User: The target is a scavenger receptor cysteine-rich domain-containing group B protein-like sequence from Eumetazoa, possibly a single domain of the protein.

Target: MLWSMQLFLLLGSITVTRGIRLINGDSCSGRVEVLYNGIWGTVCDDGWDLTDAAVVCREIGCGNVIEAKSEAYFGQGSGQIWMDDINCAGTESSLMNCRTPGWGTHNCGHHEDAGVICNCESKQS

The starting design is a 92-residue minibinder: PPSPAEQQAQELRRQRFDKLLPKFLPIRQELRENGGSLSAEDRRFLRRFQRNLARNIQQVIAKMSAAELAKVVRDSPQLPLFAEYMRENPHQ

Folding the sequences together gives this model.
């Protein structure tokens, strides 16, 4: 009992807050935005592919990916561009866990904001 | 003469091309020169990223007029290295 509480408190003191949202589409499509350091920002489309987009679709509970969209297909965001050159393996539980050069490291403009189209009807993974 | 909207579209296409080619070329060079010393996982990820950047570049080029492309060819001395990649990897 007591040692279990201490282990739980130690593990519970390290919490990673995750946030992802889709904008200007519907519940399962849109511009991908990620919450980092309390600020929503966009993802640049350099090298953006179906493997990366599939991680997003799964993370938000929208089934399988249909399309990975580029060049601000769902409109330009504003403010921070948080991720660029994302290189997901496809197995990550969150886009934020994928390989990337670093938060806020990019050479992009918002005319290059990445998006997804997911298949909400295909909930089976 | 192109419309203001088309002129802006040309400027954005050029900016995107000028950003993408310098990202692509070092990856291609790394894979060609040092691919055997990379882990299998890293080699697979770099090959995928190389293919994705090449697709991004080809999509930009496909939207260019002949005049736009001629300017890009004149201004980009390393473009033949990308063209070589595309010949080696048809149907990207």
């Amino acid at each position: 009992m007591l040692w279990s509480m201490q282990l739980f408190l130690l593990l519970g003191s390290i919490t990673v807050t995750r946030g992802i949202r889709l904008i200007n589409g519907d519940s399962c499509s849109g511009r991908v935005e990620v919450l980092y350091n309390g600020i929503w920002g966009t993802v640049c489309d350099d090298g953006w592919d179906l493997t990366d987009a599939a991680v997003v679709c799964r993370e938000i509970g929208c089934g399988n990916v249909i399309e990975a969209k580029s060049e601000a297909y769902f409109g330009q965001g504003s403010g921070q561009i948080w991720m660029d050159d994302i290189n997901c393996a496809g197995t990550e539980s969150s886009l934020m866990n994928c390989r990337t050069p670093g938060w806020g490291t990019h050479n992009c403009g918002h005319h290059e904001d990445a998006g997804v189209i997911c298949n909400c009807e295909s909930k089976q993974s | 003469p192109p419309s203001p909207a088309e002129q802006q579209a040309q400027e954005l296409r050029r900016q995107r091309f000028d950003k993408l080619l310098p990202k692509f070329l070092p990856i291609r060079q790394e894979l060609r020169e040092n691919g055997g010393s990379l882990s299998a996982e890293d080699r697979r990820f770099l090959r995928r990223f190389q293919r994705n950047l090449a697709r991004n570049i080809q999509q930009v080029i496909a939207k260019m007029s002949a005049a736009e492309l001629a300017k890009v060819v004149r201004d980009s001395p390393q473009l033949p290295l990308f063209a070589e990649y595309m010949r080696e990897n048809p149907h990207q």

What is the site like?

Reply: It is mostly loops and strongly acidic, including the target's Asp45, Asp46, Asp49, Glu71, Asp84 and Asp85, with Thr51 and Asp52 on a helix. All structures and outcomes here are computed predictions, untested by experiment. The starting design is the first incumbent, meaning the best design so far, and it has no reliable placement on the target.

User: What does Lys23Arg do in the binder's first helix?

Reply: Lys23 has no assignable contacts in the starting design. With arginine, predicted affinity falls. The placement remains uncertain, so contacts cannot explain the drop.

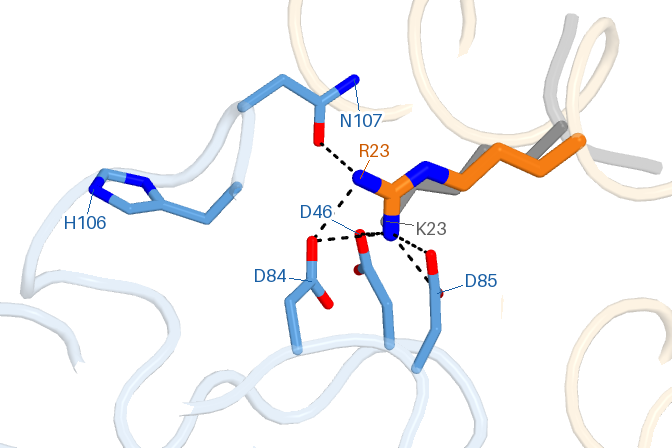
Lys23Arg is shown with the old side chain in gray, the new one in orange, and target residues including Asp46, Asp84 and Asp85 in blue. Here and below, any dashes link polar atoms that lie close in one sampled model; the text counts only contacts that most of the models share.

User: And Leu20Lys, on the same helix?

Reply: The partners of Leu20 are likewise unknown. The design scores below the incumbent and is still not placed reliably. Extra positive charge alone seems insufficient, even against an acidic site.

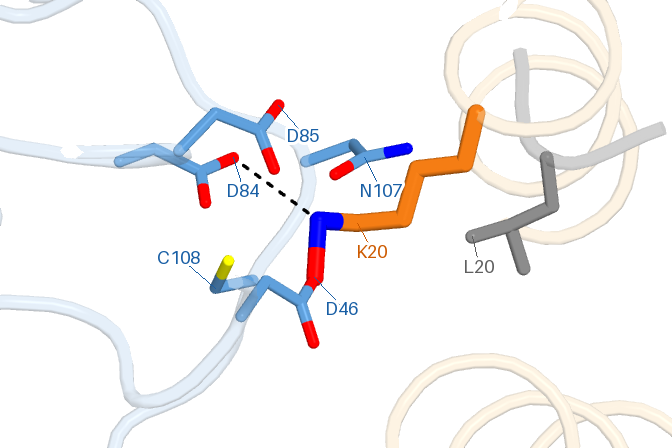
Leu20Lys appears with target Asp46, Asp85 and Asn107, the old binder overlaid on the new pose.

User: How does Arg16Tyr fare?

Reply: Arg16, also in the first helix, has no dependable contacts at this stage. Computed binding goes down. No clear pose emerges, so blaming the lost charge is only a guess.

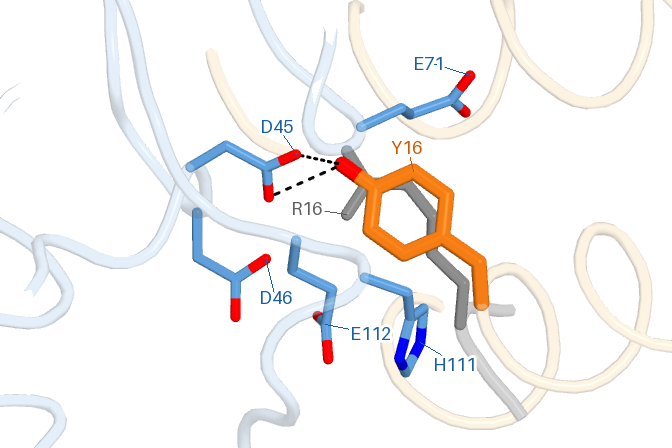
Arg16Tyr is drawn with target Asp45, Glu71 and Glu112.

User: What about a tyrosine one turn along, Lys19Tyr?

Reply: What Lys19 touches is unresolved. The design is predicted to bind worse. A flexible cation gives way to a neutral ring, but there is no trustworthy interface in which to judge the exchange.

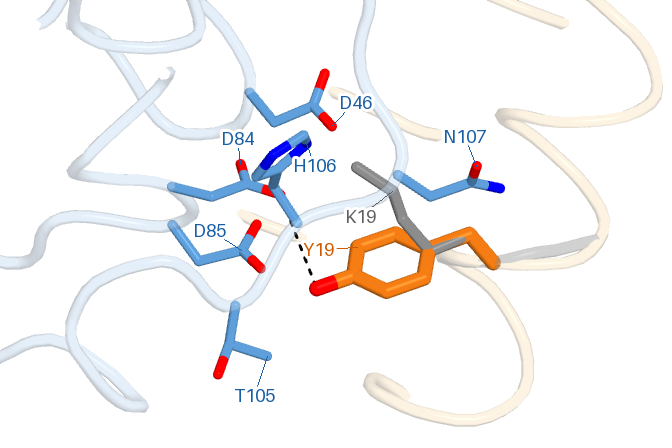
Lys19Tyr is shown with target Asp46, Asp85 and Asn107, the old binder superimposed on the new pose.

User: In the binder's second helix, what does Asn56Thr do?

Reply: Asn56 has no established partner, and the edit underperforms in silico. The pose stays unsettled. Threonine branches close to the backbone and tends to suit helices poorly, which may contribute.

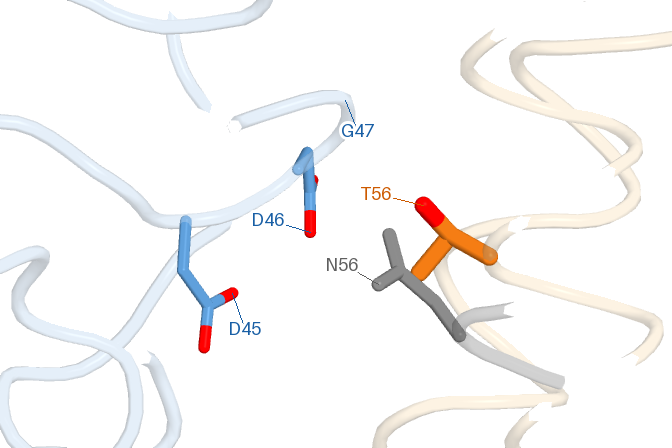
Asn56Thr appears with target Asp45, Asp46 and Gly47.

User: And Asp42Trp?

Reply: Asp42 sits early in the second helix, its contacts undefined. Predicted affinity falls when this small acid becomes a bulky aromatic residue. With neither design firmly placed, the cause is open.

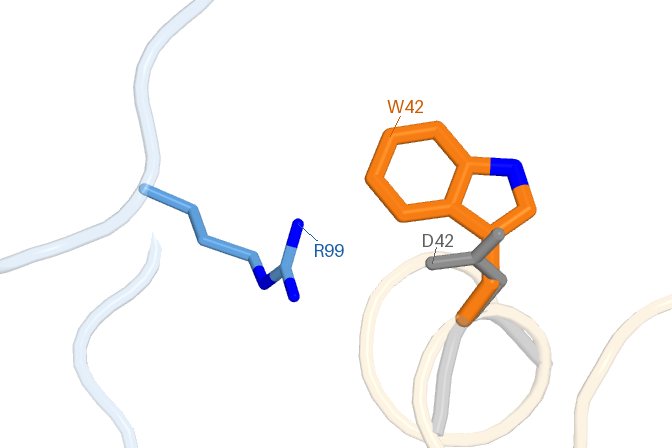
Asp42Trp is drawn with target Arg99, the old binder laid over the new pose.

User: What happens with Leu12Asp?

Reply: Leu12, in the first helix, cannot be tied to a target residue in the starting design. The edit scores below the incumbent. Placement is again doubtful, though an added negative charge could be unwelcome near so acidic a surface.

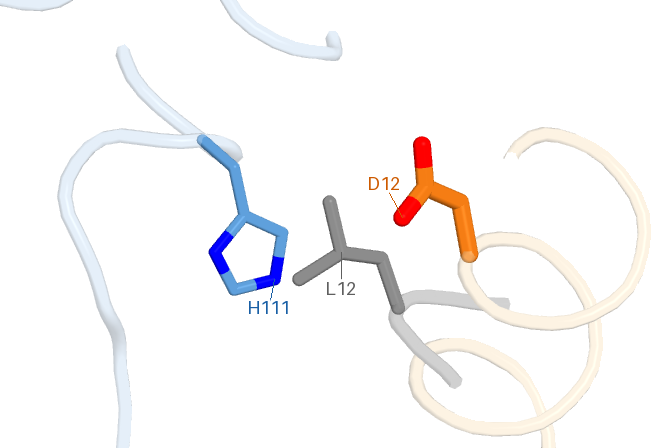
Leu12Asp is shown with target His111.

User: How about Arg48Leu?

Reply: Arg48 lies in the second helix, with no contacts that can be trusted. Computed binding goes down, and the binder still lacks a settled position. Losing a positive charge may matter, but no contact confirms it.

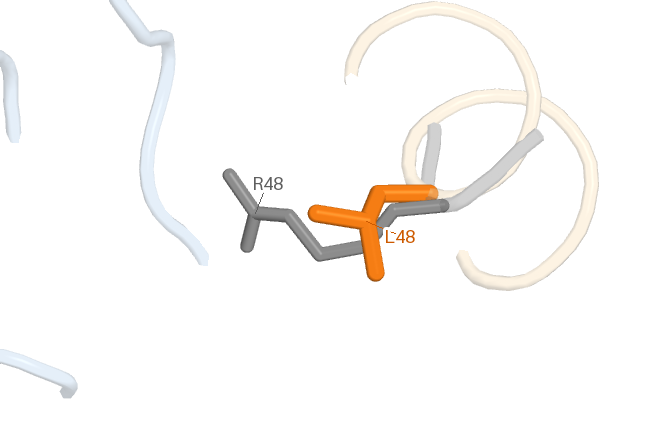
Arg48Leu appears with the old binder overlaid on the new pose and no target residue near enough to draw.

User: What does Lys23Gln give?

Reply: The partners of Lys23 are still undetermined. With neutral glutamine, the design is predicted to bind worse and has no clear pose. Neither polarity nor charge alone appears to replace this lysine, and the starting design remains the incumbent.

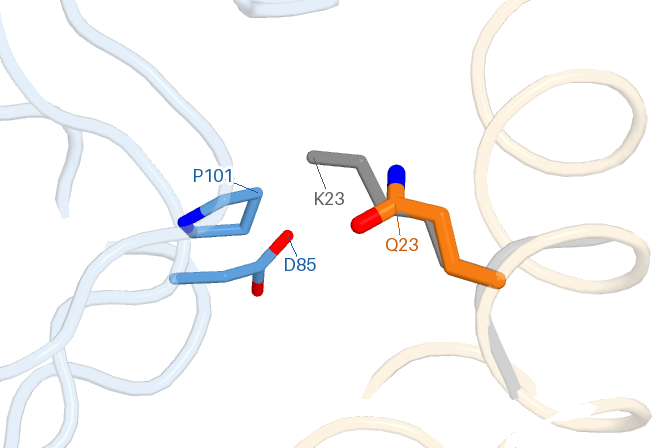
Lys23Gln is drawn with target Asp85 and Pro101, the old binder superimposed on the new pose.

User: And Arg48Lys?

Reply: Arg48 has no assignable partners, as before. Predicted affinity rises sharply, and this design becomes the incumbent. The binder now has a defined pose, in which Lys48 forms salt bridges with the target's Asp49 and Asp52, rests against Thr51, and hydrogen bonds to Asn87 and the backbone of Cys88. Its compact charged tip probably fits where arginine's broad guanidinium group does not, while leucine offers neither charge nor hydrogen bonds.

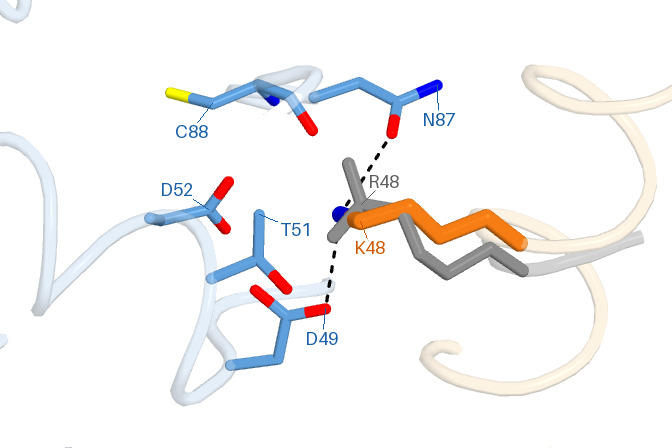
Arg48Lys is shown with target Asp49, Thr51, Asp52, Asn87 and Cys88.

User: With Lys48 carried forward, what does Phe49Tyr do?

Reply: The neighboring Phe49 lies against the target's Gly47, Asp85 and Asn87. The design scores far below the incumbent. Tyrosine touches Asp85 and hydrogen bonds to it, but loses Gly47 and Asn87. Accommodating the hydroxyl may pull the ring out of a better packing position.

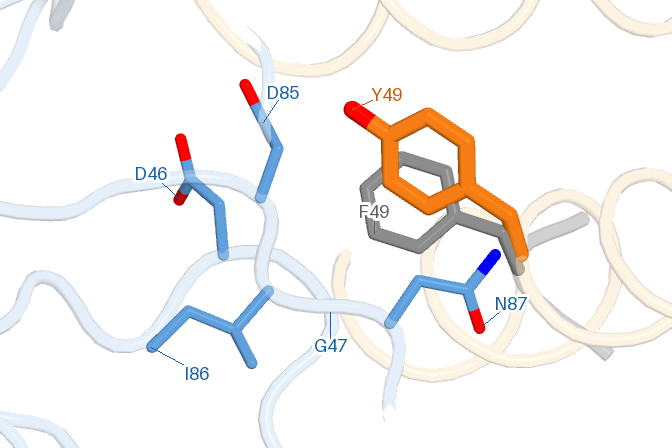
Phe49Tyr appears with target Gly47, Asp85 and Asn87.

User: What about Lys63Val?

Reply: Lys63, late in the second helix, makes a salt bridge with the target's Glu71. Computed binding goes down steeply, and the pose becomes unreliable. Valine cannot form that bridge, which suggests that the charge pair helps secure this end of the helix.

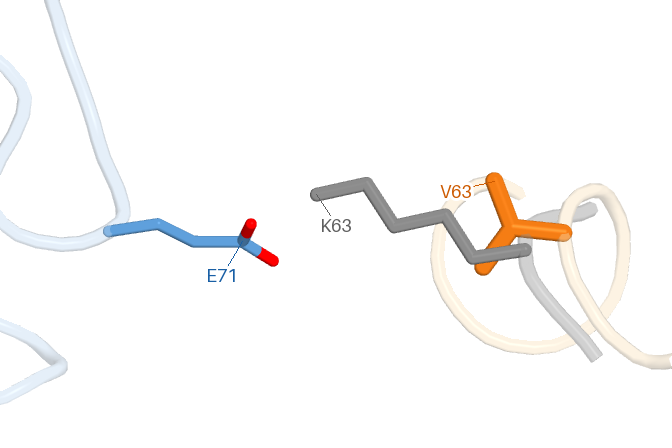
Lys63Val is drawn with target Glu71.

User: How does Leu12Ile compare?

Reply: Leu12 rests on the target's His111. The design is predicted to bind much worse and can no longer be placed with confidence. Isoleucine is just as large but branches nearer the backbone, so leucine's shape or helix preference may matter beyond its hydrophobicity.

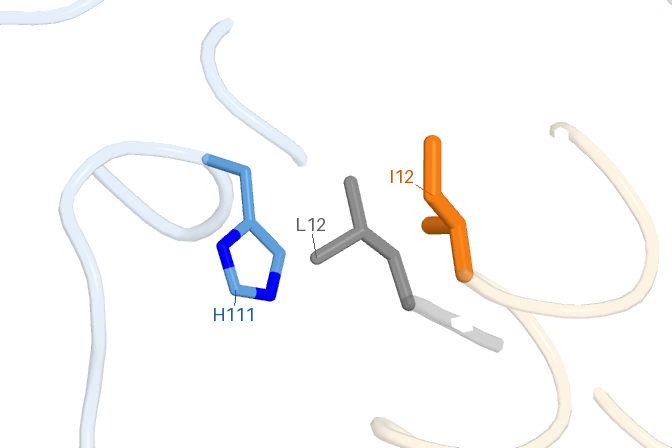
Leu12Ile is shown with target His111.

User: And Leu20Met?

Reply: Leu20 only grazes the target's Asp46. Predicted affinity falls a long way, and the defined pose is lost. So light a contact does not explain this. Since lysine also scores lower here, leucine's branched shape may help support nearby binder residues.

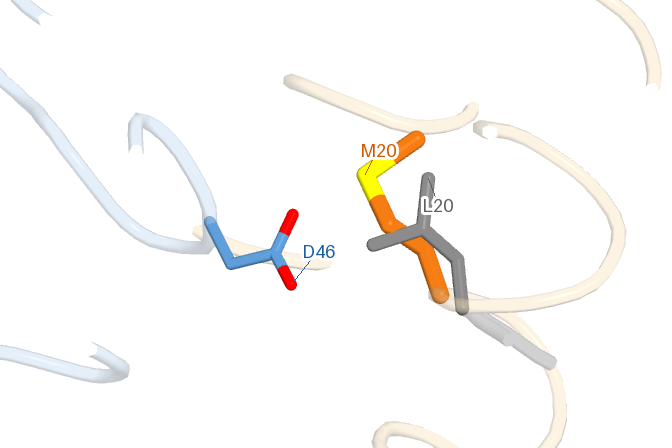
Leu20Met appears with target Asp46.

User: What does Gln59Glu do?

Reply: Gln59, in the second helix, makes no persistent contact with the target. The design outperforms the incumbent in silico and replaces it, so Glu59 joins Lys48. Glutamate has no consistent target partner either, leaving the gain unexplained by contacts. It might steady the helix through the binder's own Arg55 and Lys63, each a turn away.

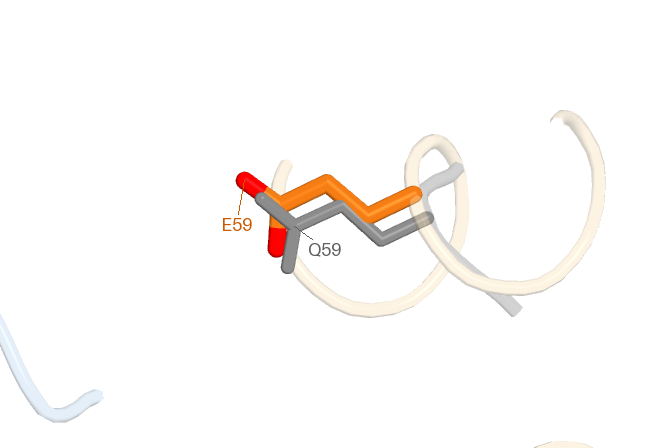
Gln59Glu is shown with no target residue close enough to draw.

User: What happens with Asn56Gln?

Reply: Asn56 hydrogen bonds to the backbone of the target's Gly47. Computed binding goes up, making this the incumbent. Gln56 keeps that bond, adds one to the backbone of Asp45, and lies against Asp46. Its extra methylene probably lets the amide reach further along the target loop, a reach that threonine lacks.

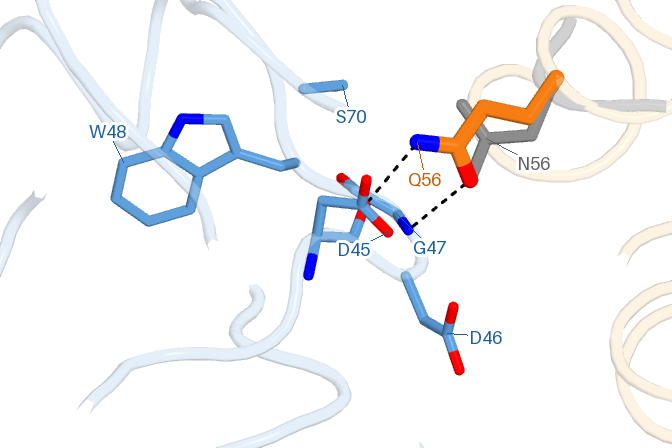
Asn56Gln is drawn with target Asp45, Asp46 and Gly47.

User: With Lys48, Gln56 and Glu59 in place, how does Lys23Arg fare?

Reply: Lys23 now forms salt bridges with the target's Asp46, Asp84 and Asp85, presses against Asp46 and Asp85, and hydrogen bonds to Asn107. Arginine scores far below it, and the placement turns uncertain. The charge is unchanged, so this acidic cluster probably also selects for lysine's size and geometry, consistent with the earlier arginine and glutamine results.

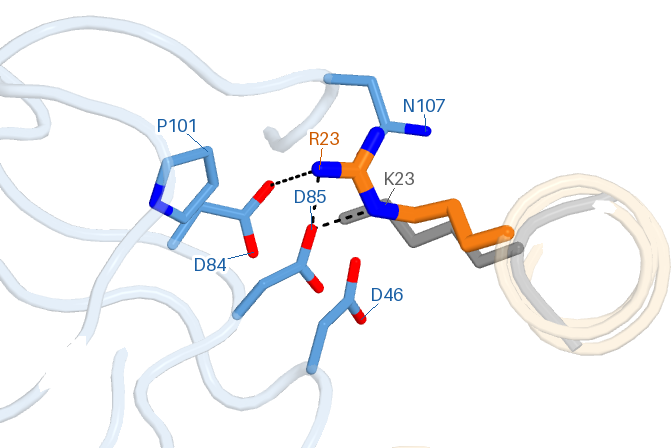
Lys23Arg appears with target Asp46, Asp84, Asp85 and Asn107.

User: And Phe49Tyr on this incumbent?

Reply: Here Phe49 contacts the target's Asp46, Gly47, Asp85 and Asn87. The design is predicted to bind worse, though the drop is smaller than before. Tyrosine keeps Gly47 and Asp85 and hydrogen bonds to the latter, but gives up Asp46 and Asn87. The new bond apparently does not repay the lost packing.

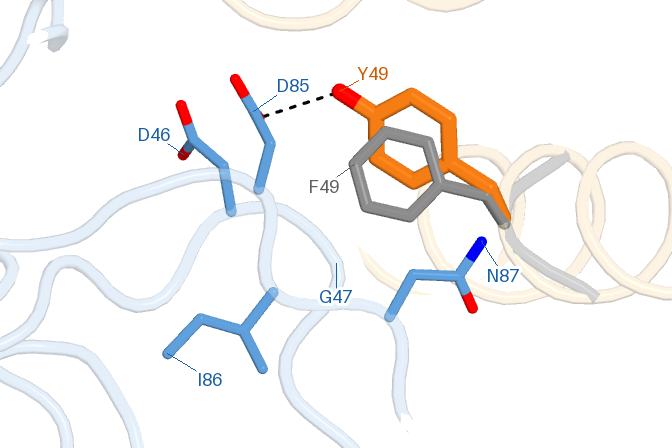
Phe49Tyr is shown with target Asp46, Gly47, Asp85 and Asn87.

User: What about Phe49Leu?

Reply: Phe49 starts from the same contacts, spanning the target loops that carry Gly47 and Asp85. Predicted affinity falls sharply. Leucine touches only Asp85. Elsewhere, binder Leu53 gains contact with target Asp46, but binder Glu41 loses its salt bridge to target Arg99, and binder Phe45 no longer meets target Cys88. The smaller side chain probably lets the helix shift. Together with the tyrosine results, this points to a preference for a plain aromatic ring.

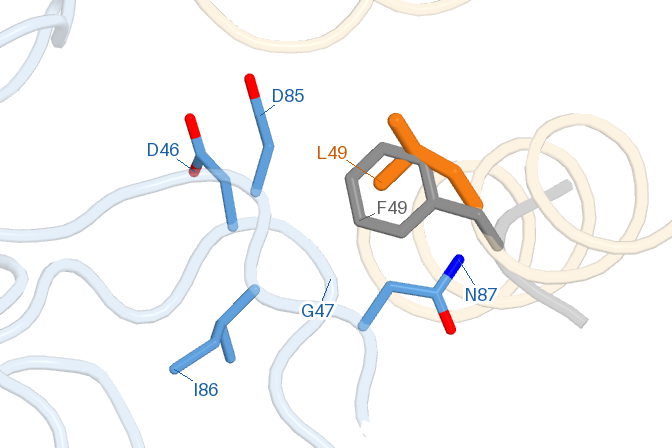
Phe49Leu is drawn with target Asp46, Gly47, Asp85 and Asn87.

User: Which design is best overall?

Reply: It is the one combining Arg48Lys, Asn56Gln and Gln59Glu, which is predicted to bind far better than the start and has a confidently modelled interface.

Its sequence is: PPSPAEQQAQELRRQRFDKLLPKFLPIRQELRENGGSLSAEDRRFLRKFQRNLARQIQEVIAKMSAAELAKVVRDSPQLPLFAEYMRENPHQ

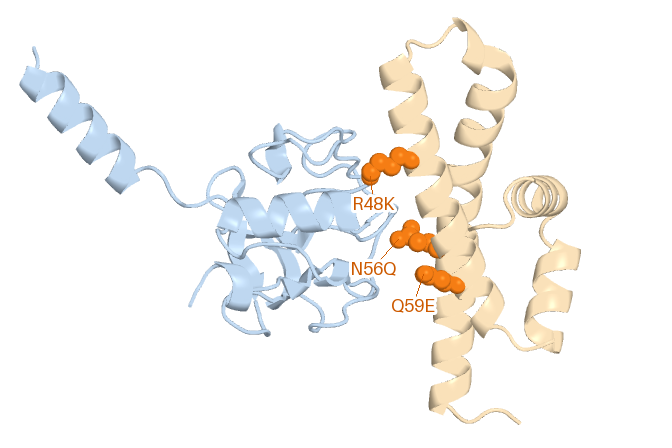
The whole final complex is shown with the target in pale blue, the binder in pale orange, and the side chains changed by Arg48Lys, Asn56Gln and Gln59Glu as orange spheres.

User: What does this target want from a binder?

Reply: The predictions favor two helices that present well-fitted positive side chains to its acidic clusters. Lysine is preferred at binder position 48, facing target Asp49 and Asp52, and at position 23, facing Asp46, Asp84 and Asp85. Binder Arg16 pairs with target Asp45, Glu71 and Glu112, binder Lys19 with Asp46 and Glu112, and binder Lys63 with Glu71. The charges reverse at target Arg99, which meets the binder's Glu41 and Asp42.

For packing, they favor phenylalanine at binder position 49 and leucine at positions 12 and 20, the leucines lying against target His111 and Asp46 respectively. Glutamine at 56 has the reach to bond with the target's loop backbone, and glutamate at 59 is favored without a lasting target contact. The binder's Phe45 packs around target Asn87 to Ala89, while its Asn52 and Arg55 bond to the backbone of target Gly47 and Trp48, though no edit tests these positions.

The predictions argue against removing paired charges, putting beta-branched residues at 12, 56 or 63, and replacing the ring at 49 or adding a hydroxyl to it. They also warn against treating similar residues as interchangeable: lysine versus arginine, or leucine versus isoleucine or methionine, can decide whether the modelled binder has a defined pose at all.